Interviewer: What surface of the target does the binder cover?

Designer: It covers a short, arginine-rich helical stretch and nearby loops on a (2Fe-2S) ferredoxin domain-containing protein from Cyanophyceae. Every structure and outcome here is a model's prediction, plausible but never measured.

Interviewer: The target sequence is: MTHSDSNTPPRRRFVAICQNRSCLRSRSDQVLAAFQQHQSDTLMVAGSGCMGQCGSGPMVRVMPDGTWYCRVSPKDVPKIVTEHLENDRPVKRLLHPRFHPQFDASSFPQPPLSDQ

The starting antibody Fv, numbered sequentially along each chain, is: VH: EVQLQESGPSLVKPSQTLSLTCSVTGDSLTRDYWSWIRKFPGNKLEYMGYIKRTGDPYYHPSLKSRISITRDTSKNQYYLQLNSVTTEDTATYYCASEIEEVWGAGTTVTVSS VL: DIVLTQSPATLSVTPGDSVSLSCRASQSVNTYLHWYQQKSHESPRLLIKYASELHSGIPSRFSGSGSGTDFTLSINSVETEDFGMYFCQQFLPDIDTFGGGTKLEIK

Structure prediction before any mutation:
Amino acid sequence: MTHSDSNTPPRRRFVAICQNRSCLRSRSDQVLAAFQQHQSDTLMVAGSGCMGQCGSGPMVRVMPDGTWYCRVSPKDVPKIVTEHLENDRPVKRLLHPRFHPQFDASSFPQPPLSDQ
Amino acid sequence: EVQLQESGPSLVKPSQTLSLTCSVTGDSLTRDYWSWIRKFPGNKLEYMGYIKRTGDPYYHPSLKSRISITRDTSKNQYYLQLNSVTTEDTATYYCASEIEEVWGAGTTVTVSS
Amino acid sequence: DIVLTQSPATLSVTPGDSVSLSCRASQSVNTYLHWYQQKSHESPRLLIKYASELHSGIPSRFSGSGSGTDFTLSINSVETEDFGMYFCQQFLPDIDTFGGGTKLEIK
């Protein structure tokens, strides 16, 4: 058996969870703790400072993907891990609308690049 | 459980500095944000400012020229200093933890000549 | 600063009555609003967290609702120990603000 990702190629990712004052007051410490249960050789998790969007907290970023999640609760974390981190499918309902105006990430089934 | 207790003088003369201590038990000052809030006669509440987990303060702009919030982590205490007080500073002063959402019992300070 | 306007300023009721207290914010605070009770010479007592979450140990006759700018604290069948001051607190921006309070008193 290969390492814990079994049938999926590993992607190395860093998940940052805002721990600035406003996000903490929206309970982002519980979100951080929930992500930390999923740490592995391919997933680093850490608290971060202000992300500039704490009015939409708890804020979560996934790097290198460039994904911005907002209003993340601890119970959303297993879904982010399974769908996004393991299967490369961002969780659309949690995407921050200002950074992700097209929620369905239609970049996967893109039309041909005829406009290049 | 987190407990907070205010202490300091109950009477201060105009133009003097008001100095209060908040003693904290059941949590470390480095784990939360710690605020000072006052209640004026007539029940109006004013948020005065807070001290970050790093020890850096943030102050209400109306008080910034005369307020200081500091701490001593070895004693698990944080402090309010308010300079150049007037009778308008007469209030009950509370300390509070922001994440645990716990308040002290309050201490009443009268500013009078 | 976000202004919180509470109404009414005073509510005179008989034990057993059901009441609603209003808190209105000058701009959206989402659900980042707490409700407190304060009796004379006591520290504020947290009743409702995040607009609608009943705090541990608070009787179920208390409930909260609302989001954005309009918030309500409801007390179903007021009991004698419920008389006192009630105020709301918002904590969305850097500076918390508080409502002016509603005094709940016996008729």

How do they meet?

Designer: Target R21 and R25 form salt bridges with VH E98 and VL D96. VH Y33 and VH Y50 rest against R21, VH Y47 hydrogen-bonds to it, and VL F91 lies against R25. Target R27 pairs with VL E53. Binder residues carry a VH or VL label throughout, and the rest are the target's.

Interviewer: Trial 1 combines VH I99L, VL N30D and VL L92F. What happens?

Designer: VH I99 sits against L24 and R25, while VL N30 only grazes R71 and VL L92 grazes G55. Predicted binding is improved, and this becomes the working design. VH L99 keeps the same partners, VL D30 forms a salt bridge with R71, and VL F92 lies against G55 and R71. A complementary charge and a broader side chain probably make better use of those loops, though no substitution can be credited individually.

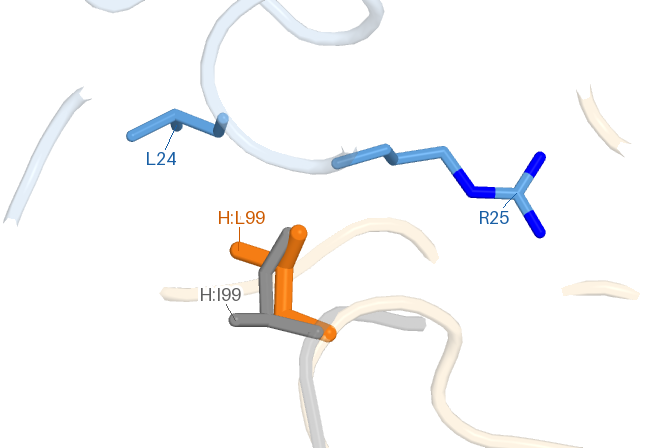
VH I99L beside target L24 and R25, with the old side chain gray, the new one orange and target residues blue. In every panel, a dashed line is a polar contact in that particular model; the text follows the consensus of the predictions, so the two can differ.

Interviewer: What about VL S52T in trial 2?

Designer: VL S52 has no lasting contact with the target. Predicted binding is essentially unchanged, so serine stays. Threonine makes no steady contact either, which probably leaves its extra methyl group with little to do.

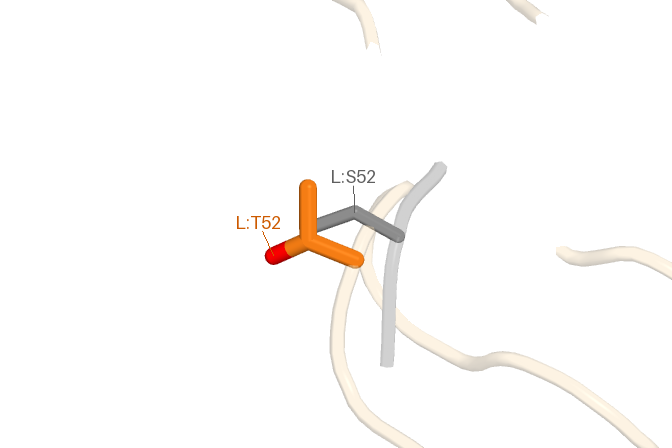
VL S52T, with no target residue near enough to draw.

Interviewer: Trial 3 is VL F91R. How does it fare?

Designer: The original ring lies against R25. The modelled interaction gets much weaker, and the variant has no reliable placement on the target. Arginine probably both removes a useful flat surface and brings a positive charge up to another.

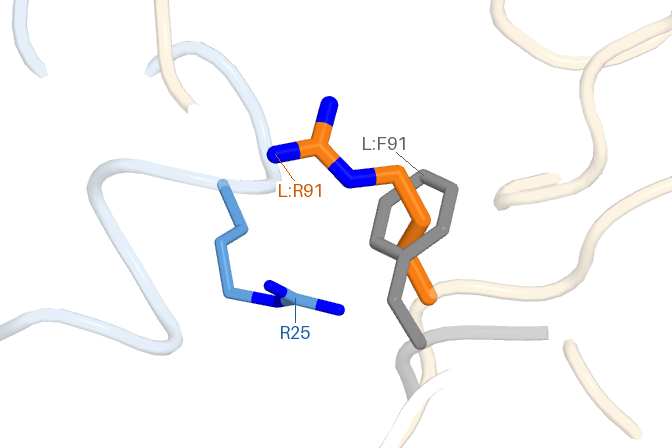
VL F91R beside target R25.

Interviewer: And VL F91A, in trial 4?

Designer: This replaces the same ring on R25, and predicted binding is sharply reduced. No dependable arrangement emerges. Since alanine is uncharged, the result suggests that losing the ring's packing is costly even without repulsion.

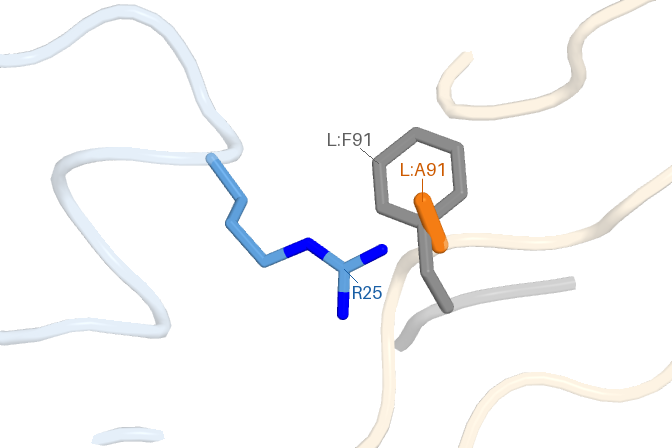
VL F91A next to target R25.

Interviewer: Trial 5 brings VH Y50R, VL Y50F and VL D96S. What do those positions touch?

Designer: VH Y50 rests on R21. VL Y50 hydrogen-bonds to the R25 backbone and leans on R27, while VL D96 pairs with R21 and R25. The modelled interaction becomes far weaker, leaving the new contacts uncertain. Adding a positive charge and removing a negative one near arginines could explain it, as could losing the tyrosine hydroxyl on VL.

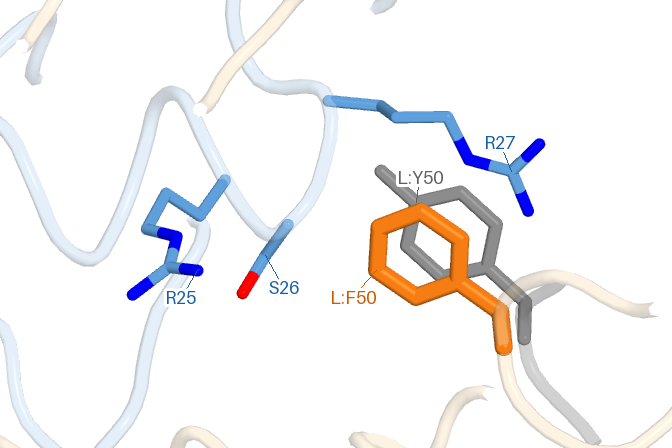
VL Y50F overlaid on the earlier pose, with target R25, S26 and R27.

Interviewer: Trial 6 has VH L99S, VL Y50I, VL F92Y and VL D96S. What follows?

Designer: VH L99 covers L24 and R25, VL Y50 meets R25 and R27, VL F92 covers G55 and R71, and VL D96 bridges R21 and R25. Predicted binding is greatly reduced, with no trustworthy pose. Lost packing and charge pairing around R25 are plausible causes. VL D96S also appears in trial 5, but neither trial isolates it.

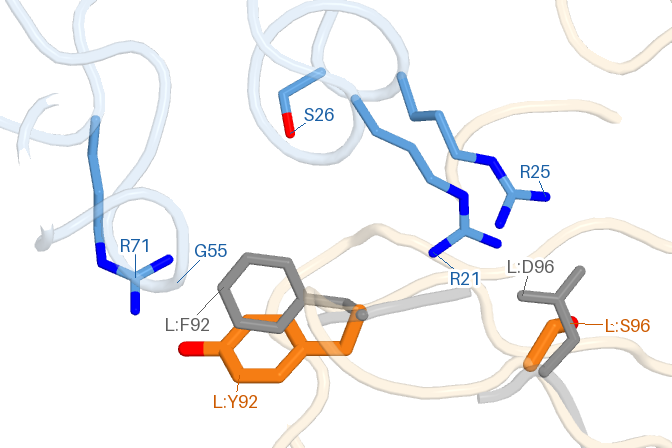
VL F92Y and VL D96S overlaid on the earlier pose, with target R21, R25, G55 and R71.

Interviewer: What does VL F91M do in trial 7?

Designer: It again replaces the ring against R25. Predicted binding is reduced, though less severely than with arginine or alanine. Methionine still lies against R25, so nonpolar bulk seems to do part of the job. A flat aromatic face probably suits arginine better, perhaps through cation–π attraction, and phenylalanine stays.

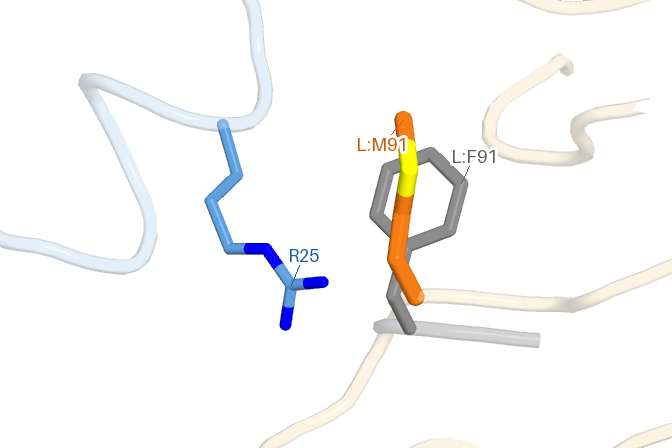
VL F91M alongside target R25.

Interviewer: Trial 8 combines VH Y50Q, VH E98Y and VH L99E. What is the result?

Designer: VH Y50 contacts R21, VH E98 pairs with R21 and R25, and VH L99 rests on L24 and R25. The modelled interaction weakens greatly, and the binder cannot be placed with confidence. An acid one position along may be unable to restore the salt bridges, and it would sit beside nonpolar L24. The lost ring could matter too.

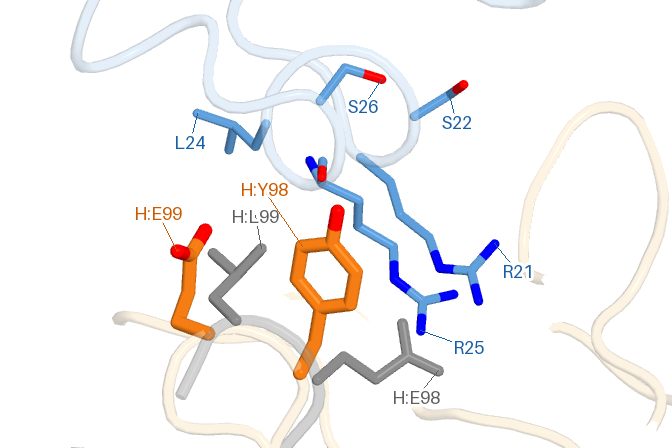
VH L99E and VH E98Y overlaid on the earlier pose, with target R21, L24 and R25.

Interviewer: How about trial 9, with VH Y33G, VH Y50W and VL Y50W?

Designer: Both VH tyrosines lie against R21, and in the working design VH Y33 also hydrogen-bonds to its backbone. VL Y50 meets R27 and the R25 backbone. Predicted binding is much reduced, and the new geometry is unresolved. Glycine removes a packing surface, while the larger tryptophans may not fit where tyrosine does.

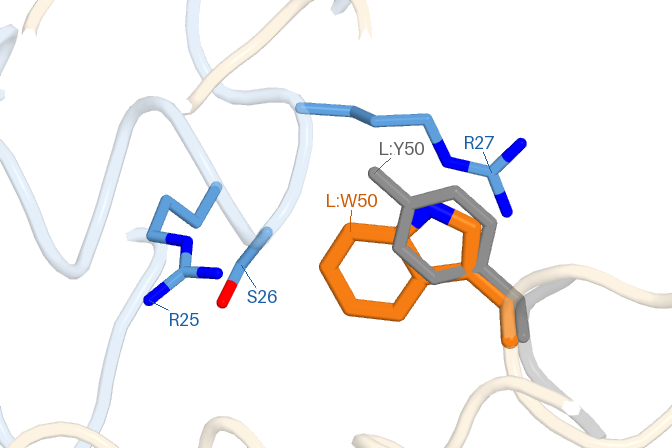
VL Y50W overlaid on the earlier pose, near target R25, S26 and R27.

Interviewer: Trial 10 is VH E98Y, VL F92H and VL D94E. Where does that lead?

Designer: VH E98 bridges R21 and R25, VL F92 covers G55 and R71, and VL D94 only brushes R21 at this stage. The modelled interaction is far weaker, with no reliable pose, so the working design remains that of trial 1. As in trial 8, losing the VH glutamate is a likely cause, but other substitutions accompany it.

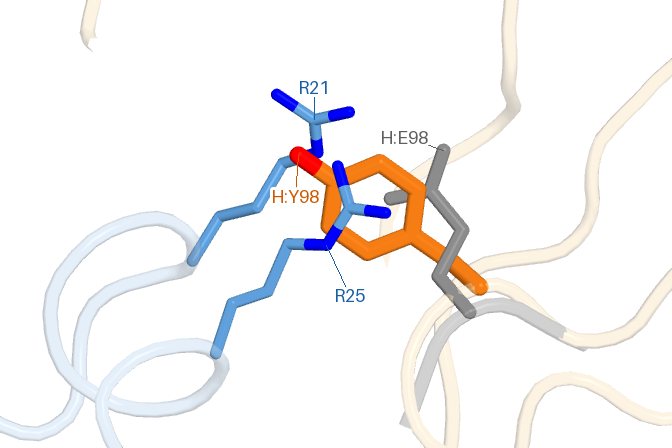
VH E98Y overlaid on the earlier pose, with target R21 and R25.

Interviewer: What happens with VL Y32K in trial 11?

Designer: The tyrosine rests against S26. Predicted binding is improved, and lysine joins the working design. It hydrogen-bonds to S26 and the G57 backbone, and VL Y50 now leans on S26. Meanwhile, VH Y33 loses its hydrogen bond to the R21 backbone, and VL D30 its salt bridge with R71. A flexible hydrogen-bond donor probably suits the oxygen atoms of this serine and glycine patch, despite the arginines nearby.

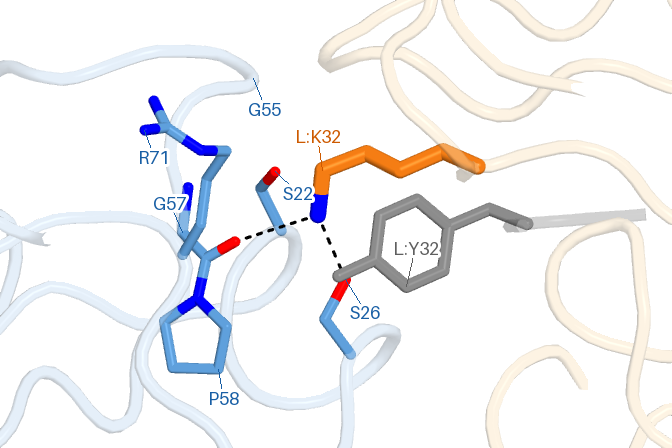
VL Y32K among target S22, S26, G55, G57, P58 and R71.

Interviewer: And trial 12, VH L29I?

Designer: VH L29 has no steady target partner. The modelled interaction stays about as strong, and leucine is retained. Isoleucine has no partner either, so this conservative swap probably leaves the interface alone.

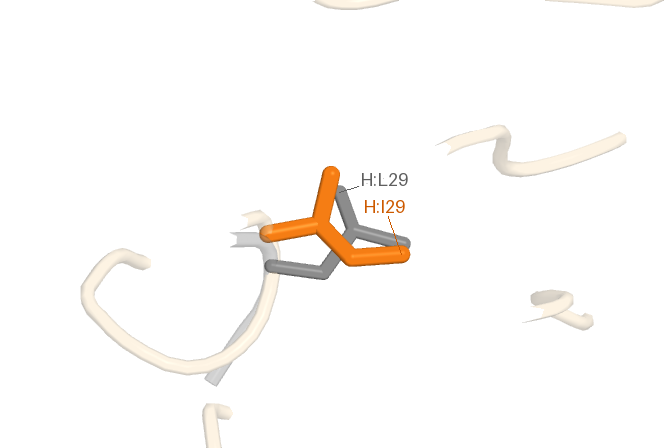
VH L29I, with the earlier binder overlaid on the new pose and no target residue close enough to show.

Interviewer: Trial 13 groups VH Y58G, VL T31N and VL H55N. What is their effect?

Designer: None of the original residues consistently touches the target. Predicted binding is about unchanged, and the working design stays as it is. The replacements make no steady contacts either. Elsewhere, VL D30 regains its salt bridge with R71 while VH E98 loses its packing against R25, shifts that may offset each other.

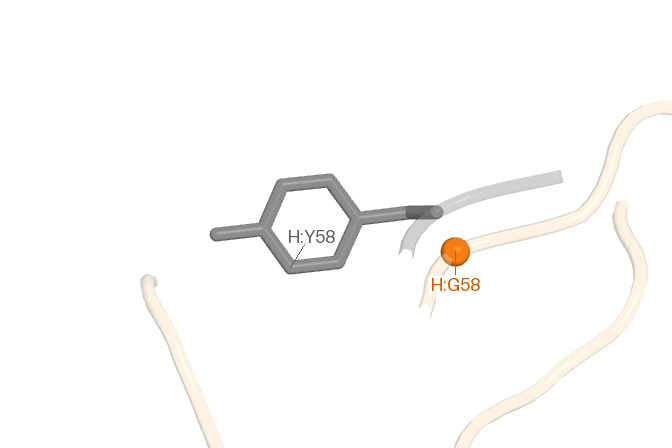
VH Y58G, with no target residue within drawing range.

Interviewer: How does VH R53K fare in trial 14?

Designer: The arginine hydrogen-bonds to the Q19 backbone. There is no appreciable change in predicted binding, so the substitution is not adopted. Lysine loses that bond and only grazes L24, suggesting the bond contributes little overall.

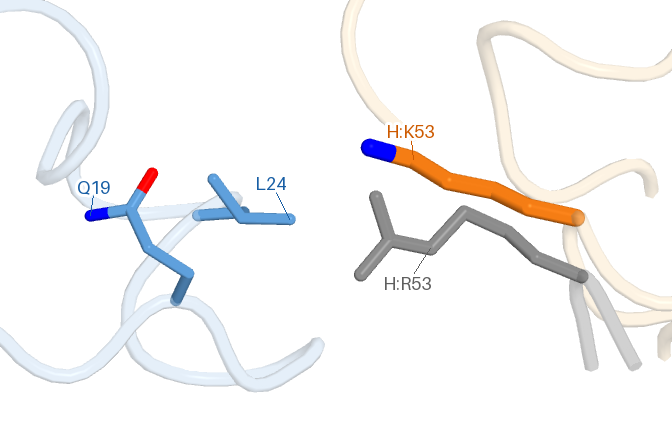
VH R53K near target Q19 and L24.

Interviewer: Trial 15 combines VH R53K, VH Y58G, VH E101I and VL I95Y. What happens?

Designer: VH R53 bonds to the Q19 backbone and VH E101 brushes R25, while VH Y58 and VL I95 have no steady partners. The modelled interaction gets stronger, and all four substitutions enter the working design. VH K53 grazes L24, the other new residues make no lasting contact, and VL Y50 stops leaning on S26. These contacts do not explain the gain.

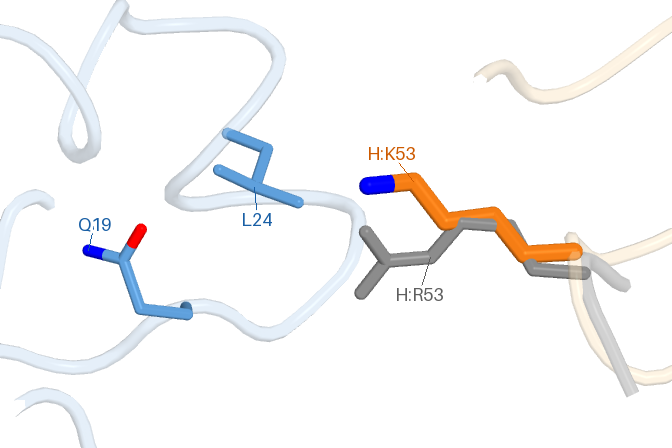
VH R53K shown with target Q19 and L24.

Interviewer: Which design comes out best overall?

Designer: The one from trial 15. Its predicted binding is greatly improved over the start, though confidence in its modelled interface is moderate. It carries VH R53K, Y58G, I99L and E101I, with VL N30D, Y32K, L92F and I95Y.

Its sequence is: VH: EVQLQESGPSLVKPSQTLSLTCSVTGDSLTRDYWSWIRKFPGNKLEYMGYIKKTGDPGYHPSLKSRISITRDTSKNQYYLQLNSVTTEDTATYYCASELEIVWGAGTTVTVSS VL: DIVLTQSPATLSVTPGDSVSLSCRASQSVDTKLHWYQQKSHESPRLLIKYASELHSGIPSRFSGSGSGTDFTLSINSVETEDFGMYFCQQFFPDYDTFGGGTKLEIK

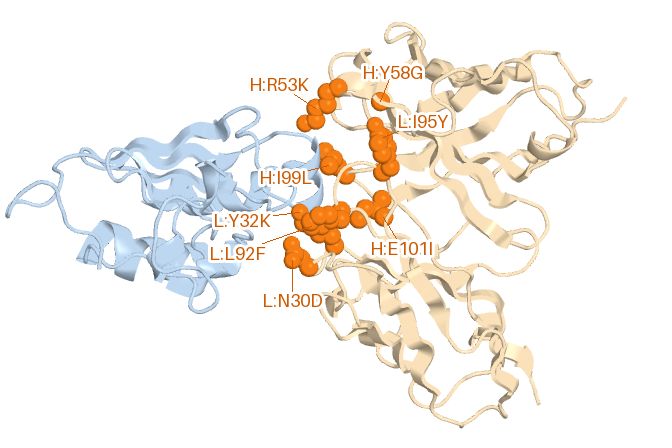
The whole final complex, with the target pale blue, the binder pale orange and side chains that differ from the start as orange spheres.

Interviewer: What does this target want from a binder?

Designer: The predictions favor acids and aromatic rings around R21 and R25. In the best design, VH E98 pairs with both and VL D96 with R25. Tyrosines at VH 33, 47 and 50 surround R21, while nonpolar VH L99 covers L24 and R25. The clearest preference is for phenylalanine at VL 91, where methionine falls short and alanine or arginine costs far more.

Around that core, the favored design keeps VL Y50 and VL E53 against R27, and places an acid at VL 30 beside R71 and a ring at VL 92 against G55, though those two arrive only in combination. Lysine at VL 32, donating hydrogen bonds to the glycine-rich loop, improves predicted binding on its own. The predictions argue against putting positive charge directly beside R21 or R25, and against combinations that strip away their acidic partners or aromatic cover.